Substitutions in a minibinder against an invasion associated locus B protein

The target is an invasion associated locus B family protein from Alphaproteobacteria.

Target sequence: MRVIAATIAALSMTAAAQAQEPQQVATYQDWMVFTYDTAEGDRICYAVTEPKDTSPVSANHGDVFFSVSSWKSGAASNQPSFMAGYQLQNGSEPMVRVGSDRWEMFSAEREGFIDSARQEQRLVDAMRRGREMRVSATSARSTATNYTFSLLGISKALERVEQACS

Starting binder: NFFSSSSSRRLKLLYILFSIILRYLYIKYRKLKEKNDDDDDDDEEEEEYKELYKEEREEFEEFLDSQ

Here is the predicted structure of the unmutated complex.
């Protein structure tokens, strides 16, 4: 366990300290695919998009993203993440909707995530079948925020992520 | 445009990468914490991931502040 944890920490510090940056390898409609090669020989591959619609329009939302990522080593596979441009309210649970299905996320600082591999798979499978995804969240200032993400291109993007990190 | 070739684009790409790593570390820590309701065999691993998450979060926030 120490070896795995030390490797991951070294990768992150190297990324911050070095001039290397993620490389864009594809764009499929509304989704971009990037890769990042770590100093230890691993690779992080991810599909990412920005929201098409943001509310309330009067608020400054900062940089908001949704990503699905895999590591070549198998440390993670097709893991979805919500990234807010602001601090999320402590203990709040961002809600993800695709069609009539929904998922509650746990929040950590600026990020929302799902902590069950089965629910991650269920969400990603729904994303492949859907056309749009809605995320609702609550800021640390108690502002309710809502985002619409296009799912156009996600299936091809995830194929590319798999190819790049297999 | 977020994905244009600018310094702003590079910073946003690094932000996304840091968030992916932080998410991985945080989930590992939460899973180990939930598993270790008692003070069992996995306390050392839980503390290791908790500390790694803390260190990476601090480095990320310093990176953001330096930009």
């Amino acid at each position: 366990m120490r070896v795995i944890a030390a490797t991951i920490a070294a990768l992150s510090m190297t990324a911050a300290a070095q001039a290397q940056e993620p490389q864009q390898v594809a764009t499929y409609q509304d989704w971009m695919v990037f890769t990042y090669d770590t100093a230890e020989g691993d690779r992080i591959c991810y599909a990412v998009t920005e929201p098409k619609d943001t509310s309330p329009v009067s608020a400054n939302h900062g940089d908001v993203f949704f990503s699905v990522s895999s590591w070549k080593s198998g440390a993670a596979s097709n893991q979805p993440s919500f990234m807010a441009g602001y601090q999320l309210q402590n203990g709040s649970e961002p809600m993800v909707r695709v069609g009539s299905d929904r998922w509650e996320m746990f929040s950590a600082e600026r990020e929302g995530f799902i902590d069950s591999a089965r629910q991650e798979q269920r969400l990603v499978d729904a994303m492949r079948r859907g056309r749009e995804m809605r995320v609702s969240a609550t800021s640390a200032r108690s502002t309710a925020t809502n985002y619409t993400f296009s799912l156009l291109g996600i299936s091809k993007a995830l194929e590319r992520v798999e190819q790049a990190c297999s | 445009n977020f994905f244009s070739s600018s310094s702003s684009r590079r910073l946003k790409l690094l932000y996304i990468l840091f968030s992916i790593i932080l998410r991985y570390l945080y989930i590992k820590y939460r899973k180990l914490k939930e598993k270790n309701d008692d003070d069992d065999d996995d306390d050392e691993e839980e503390e290791e991931y908790k500390e790694l998450y803390k260190e990476e979060r601090e480095e990320f926030e310093e990176f953001l502040d330096s930009q």

Every structure and outcome below was computed, and none was checked by experiment.

The first variant, F2S, changed a binder loop residue that lay against target Glu50 and Phe65. Computed binding held steady. Serine hydrogen-bonded to Glu50, perhaps making up for the lost ring, and the starting design remained the current lead.

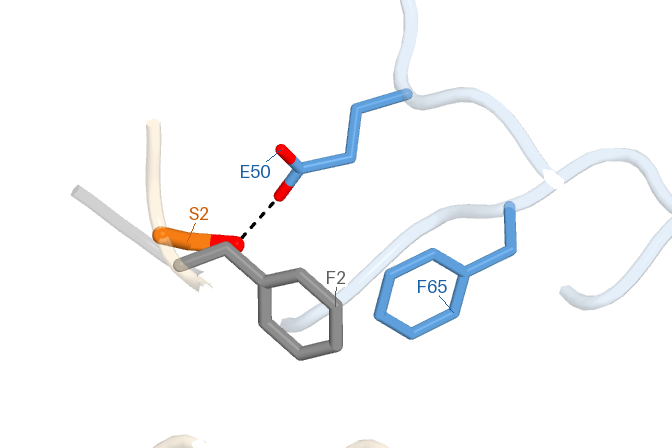
F2S beside target Glu50 and Phe65, with the old side chain gray, the new one orange and target residues blue. Throughout, dashed lines are the polar contacts of just the one model drawn; only those that persist from model to model count as bonds in the text.

R10M replaced an arginine in the binder's first helix that formed a salt bridge with target Glu21. Computed binding was about the same. Methionine still touched Glu21, suggesting that the charge pairing added little. Arg10 stayed.

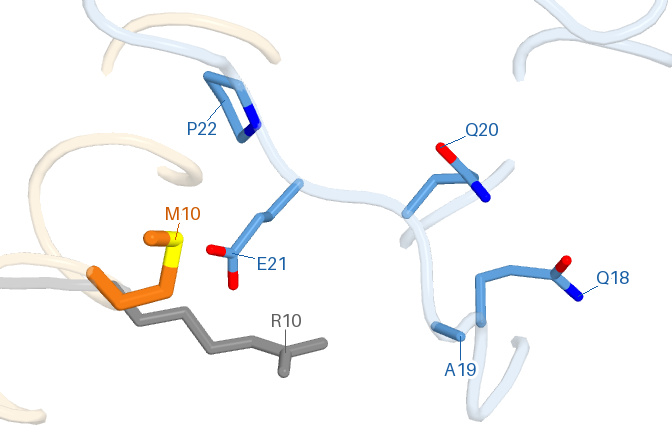
R10M with target Gln20, Glu21 and Pro22.

In the second helix, Y49D removed a tyrosine that only grazed target Ile4. Predicted binding barely moved, and the variant was set aside. Aspartate found no lasting partner, but there had been little to lose.

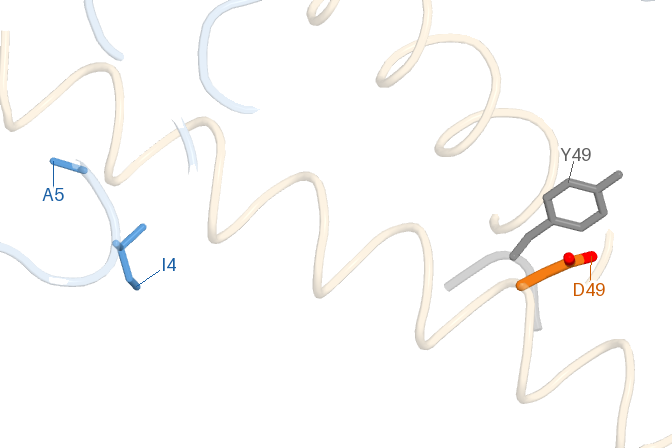
Y49D near target Ile4 and Ala5.

Next door, E48S shortened a glutamate that brushed target Met1. This also left computed binding level and was not kept. Serine's contact with Met1 was just as faint.

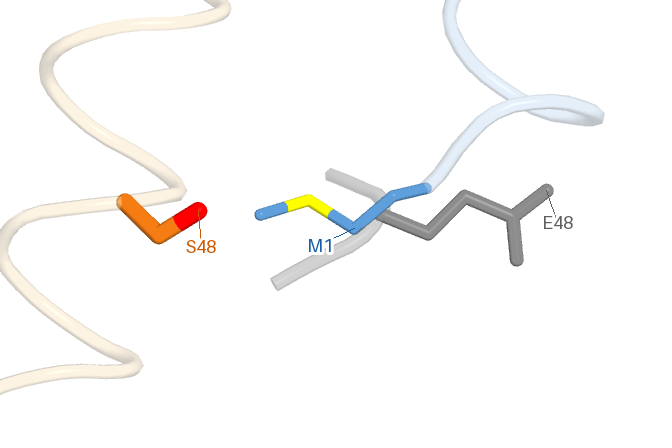
E48S near target Met1, with the old binder laid onto the new pose.

F3L altered the loop phenylalanine resting on target Met32 and Phe34. Computed binding showed no real change. Leucine held only Met32, so a smaller hydrophobic group seemed sufficient, though Phe3 was retained.

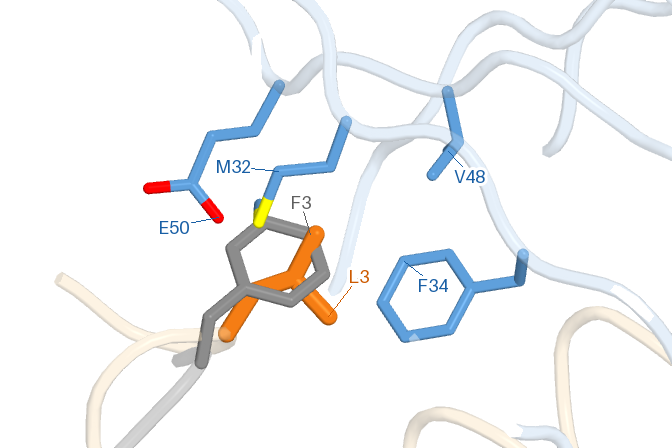
F3L with target Met32 and Phe34.

E44D/E56Q changed two glutamates in the second helix. Glu44 had no regular target contact, while Glu56 hydrogen-bonded to target Ser12. The pair was neutral for predicted binding and was dropped. Neither new residue engaged the target, which hinted that the Ser12 bond was dispensable.

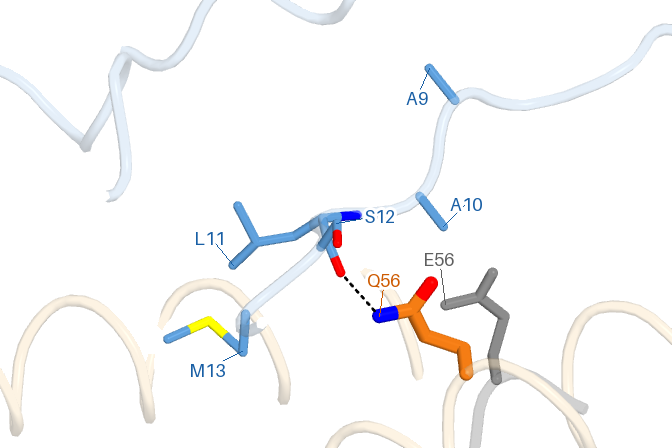
E56Q beside target Leu11, Ser12 and Met13.

L14I/Y53Q involved two marginal contacts, binder Leu14 with target Pro22 and binder Tyr53 with target Ala108 and Glu109. Computed binding went down, and the model could not place the binder reliably. Such light contacts did not explain the drop. Either residue may have supported the binder's own fold, and both were kept as they were.

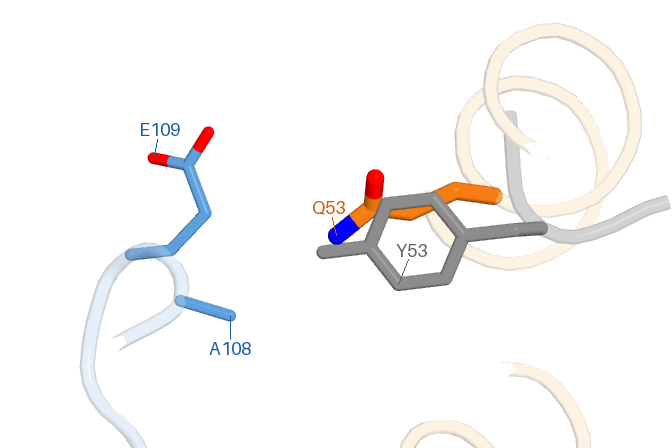
Y53Q near target Ala108 and Glu109, with the variant laid onto the earlier design's pose.

K54D reversed the charge of a second-helix residue that had no consistent target partner. Computed binding went up, making this variant the current lead. Asp54 also stayed clear of the target, but binder Ile16 gained contact with target Val48, Ile27 with target Asp115, and Glu48 formed a salt bridge with target Arg2. The benefit was presumably indirect, through overall charge or helix placement.

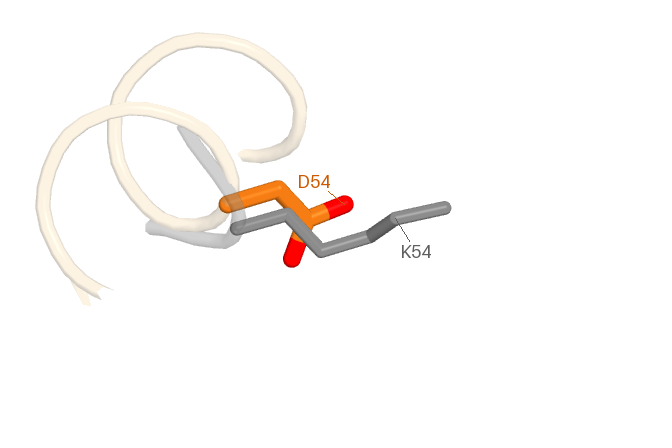
K54D, with no target residue close enough to be drawn.

F2M replaced the loop ring, which now touched target Met32, Val48, Thr49 and Glu50. Computed binding was essentially unchanged, so Phe2 stayed. Methionine settled against Thr49, Glu50 and Phe65, apparently an equivalent fit.

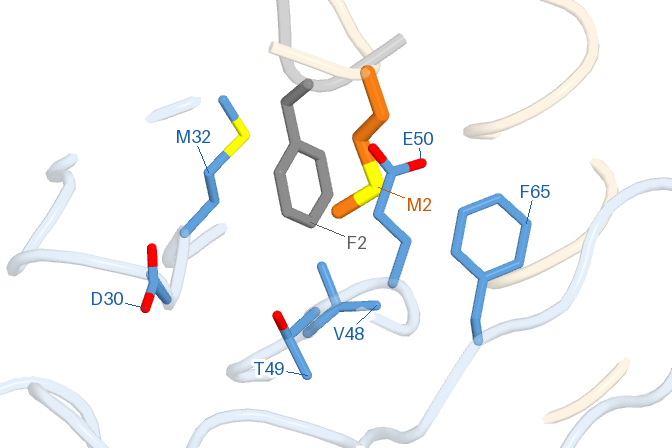
F2M among target Met32, Val48, Thr49, Glu50 and Phe65.

I27S took away a first-helix isoleucine lying against target Phe106 and Asp115. Up went computed binding, and the substitution joined the current lead. Serine merely skimmed target Gln79 and Phe113, while binder Ile20 reached target Met83 and binder Arg23 reached target Ser81. A small polar residue may have suited the neighborhood of charged Asp115 and let the helix sit better.

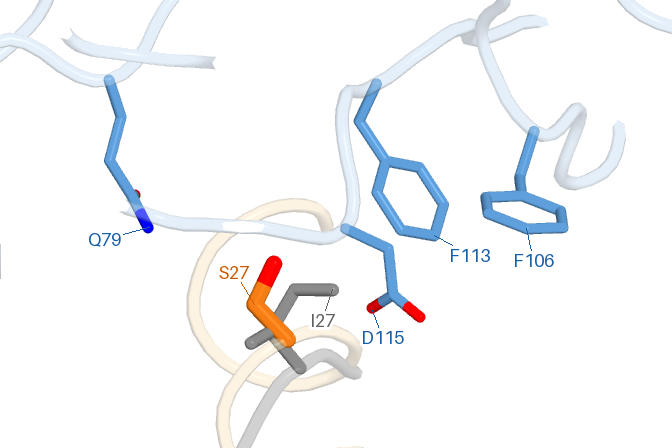
I27S with target Gln79, Phe106, Phe113 and Asp115.

R9L/S27E changed that serine together with binder Arg9, then in light contact with target Glu21, Gln24 and Phe34. Computed binding fell, and the variant was discarded. Leu9 lost touch with the target, while Glu27 hydrogen-bonded to target Gln79. Elsewhere, binder Lys12 lost its salt bridge to target Asp63, and binder Ser19 its hydrogen bond to target Glu111. Removing a positive charge near Glu21 or adding a negative one near Asp115 could each have been responsible.

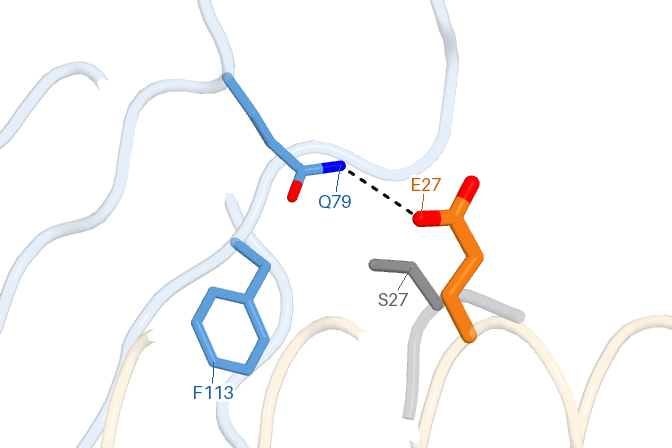
S27E with target Gln79 and Phe113.

I16F/L25W enlarged two first-helix residues. Ile16 nestled among target Tyr46, Val48, Phe65 and Met83, and Leu25 touched target Ile8. Computed binding went down sharply, leaving no trustworthy pose, and the current lead stood. A rigid ring may have overfilled the hydrophobic patch around Ile16, although the bulky tryptophan could also have been the cause.

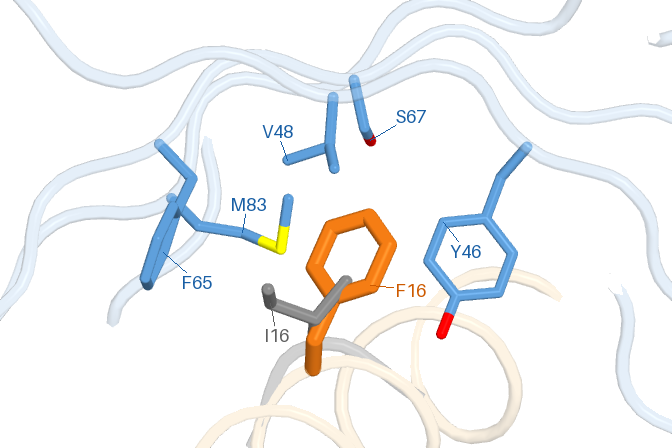
I16F among target Tyr46, Val48, Phe65, Ser67 and Met83.

Y15F/D42A removed a hydroxyl and a charge. Binder Tyr15 had contacted target Asp63 and Phe65 and hydrogen-bonded to the backbone of target Ala84, whereas Asp42 had no stable target contact. Computed binding rose, and both substitutions were carried forward. Phe15 kept the Phe65 contact, and Ala42 remained away from the target. The Lys12 salt bridge and Ser19 hydrogen bond vanished here too, so neither seemed essential. The gain might have come from a less polar ring or from alanine's preference for helices, but the two were not separated.

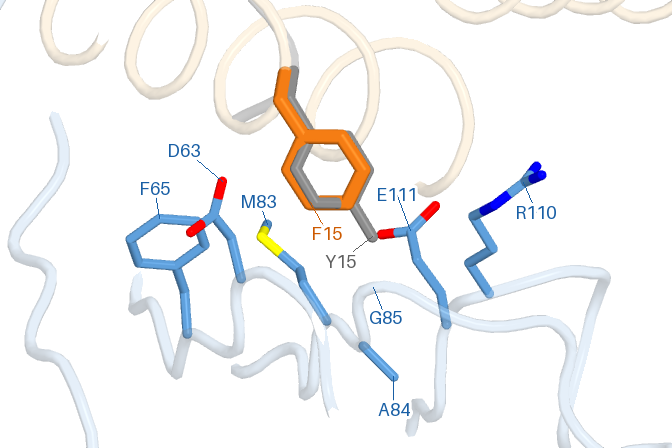
Y15F with target Asp63, Phe65, Ala84 and Gly85.

R23T shortened a first-helix arginine that lay along target Gln79 and Phe113, hydrogen-bonded to the Ile114 backbone and formed a salt bridge with Glu120. Computed binding went up, giving a new current lead. Threonine fitted against target Gln79 and Ser81 and hydrogen-bonded to the latter. Binder Ser19 regained its bond to target Glu111, and binder Phe18 and Ser27 met target Leu11 and Phe113, respectively. A compact side chain probably allowed a snugger fit than the long, flexible arginine.

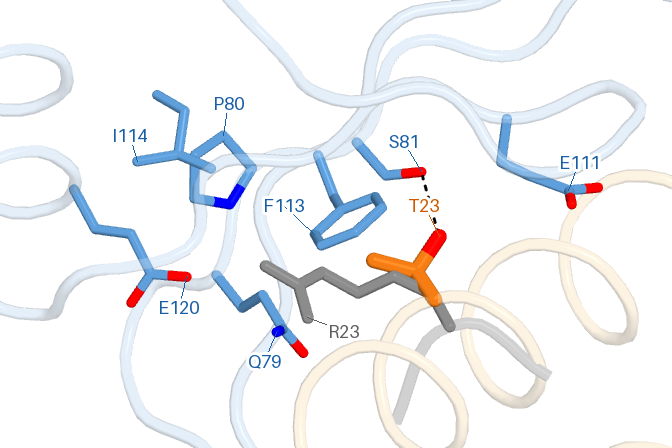
R23T with target Gln79, Ser81, Phe113, Ile114 and Glu120.

F2M was then tried in this background, where Phe2 touched target Met32, Glu50 and Phe65. Once more, predicted binding stayed flat. Methionine reproduced those contacts, suggesting that the site did not need a ring, and the current lead was unchanged.

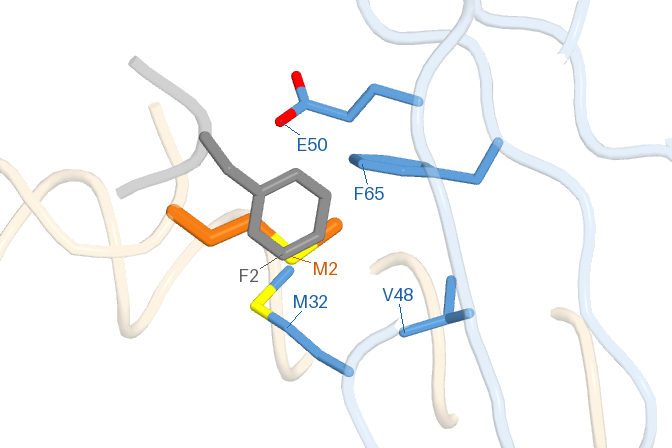
F2M with target Met32, Glu50 and Phe65.

E56L replaced a glutamate that now rested on target Ala10 and Leu11 and hydrogen-bonded to the Leu11 backbone. Computed binding neither rose nor fell appreciably. Leucine contacted target Ile8 instead, seemingly an even trade, and was not adopted.

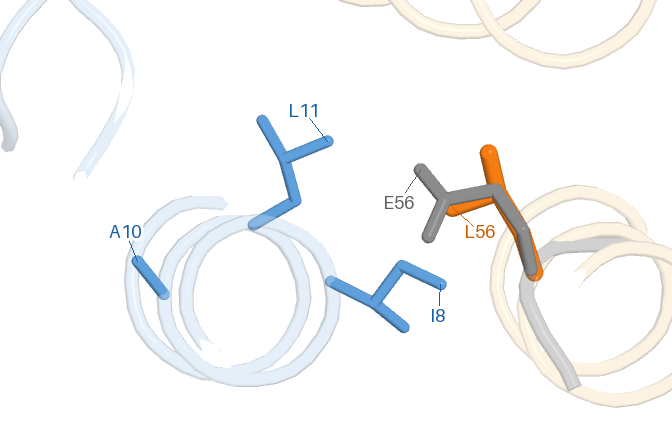
E56L near target Ile8, Ala10 and Leu11.

The best design overall carried Y15F/R23T/I27S/D42A/K54D. Its computed binding was far above that of the start, and its interface was predicted with confidence.

Final binder: NFFSSSSSRRLKLLFILFSIILTYLYSKYRKLKEKNDDDDDADEEEEEYKELYDEEREEFEEFLDSQ

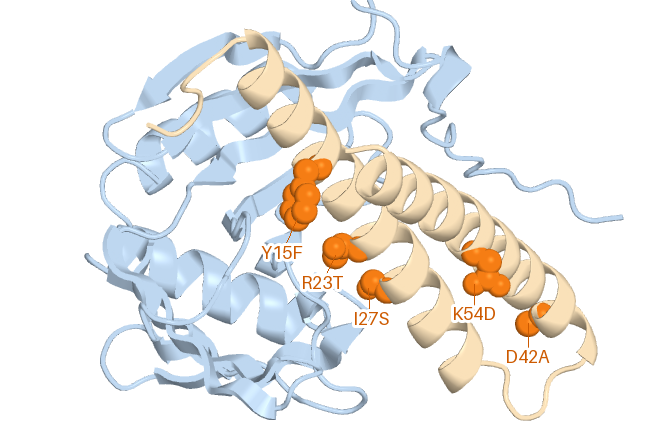
The final complex, with the target pale blue, the binder pale orange and side chains that differ from the start as orange spheres.

The predictions favor a binder whose first helix lays a hydrophobic face across the target's strands. Binder Ile16 and Ile20 anchor it on target Tyr46 and Met83, flanked by Leu13 on target Phe34, Phe15 on Phe65, Leu17 on Tyr36, and Ile21 and Tyr24 on Trp71. Further along, the predictions favor small polar side chains: threonine at binder position 23, bonding to target Ser81, and serine at 27, beside target Phe113, which binder Tyr26 also covers. Binder Ser19 and Arg57 engage target Glu111, and Arg30 pairs with target Asp115, though these were never substituted.

Binder positions 2, 3, 10, 48, 49 and 56 appear tolerant, while aspartate at 54 is favored despite making no direct contact. The changes to avoid are extra bulk at 16 and 25, leucine at 9 with glutamate at 27, and isoleucine at 14 with glutamine at 53, each of which lowered computed binding as a pair. Overall, the predictions seem to favor a close fit along the first helix over keeping every salt bridge.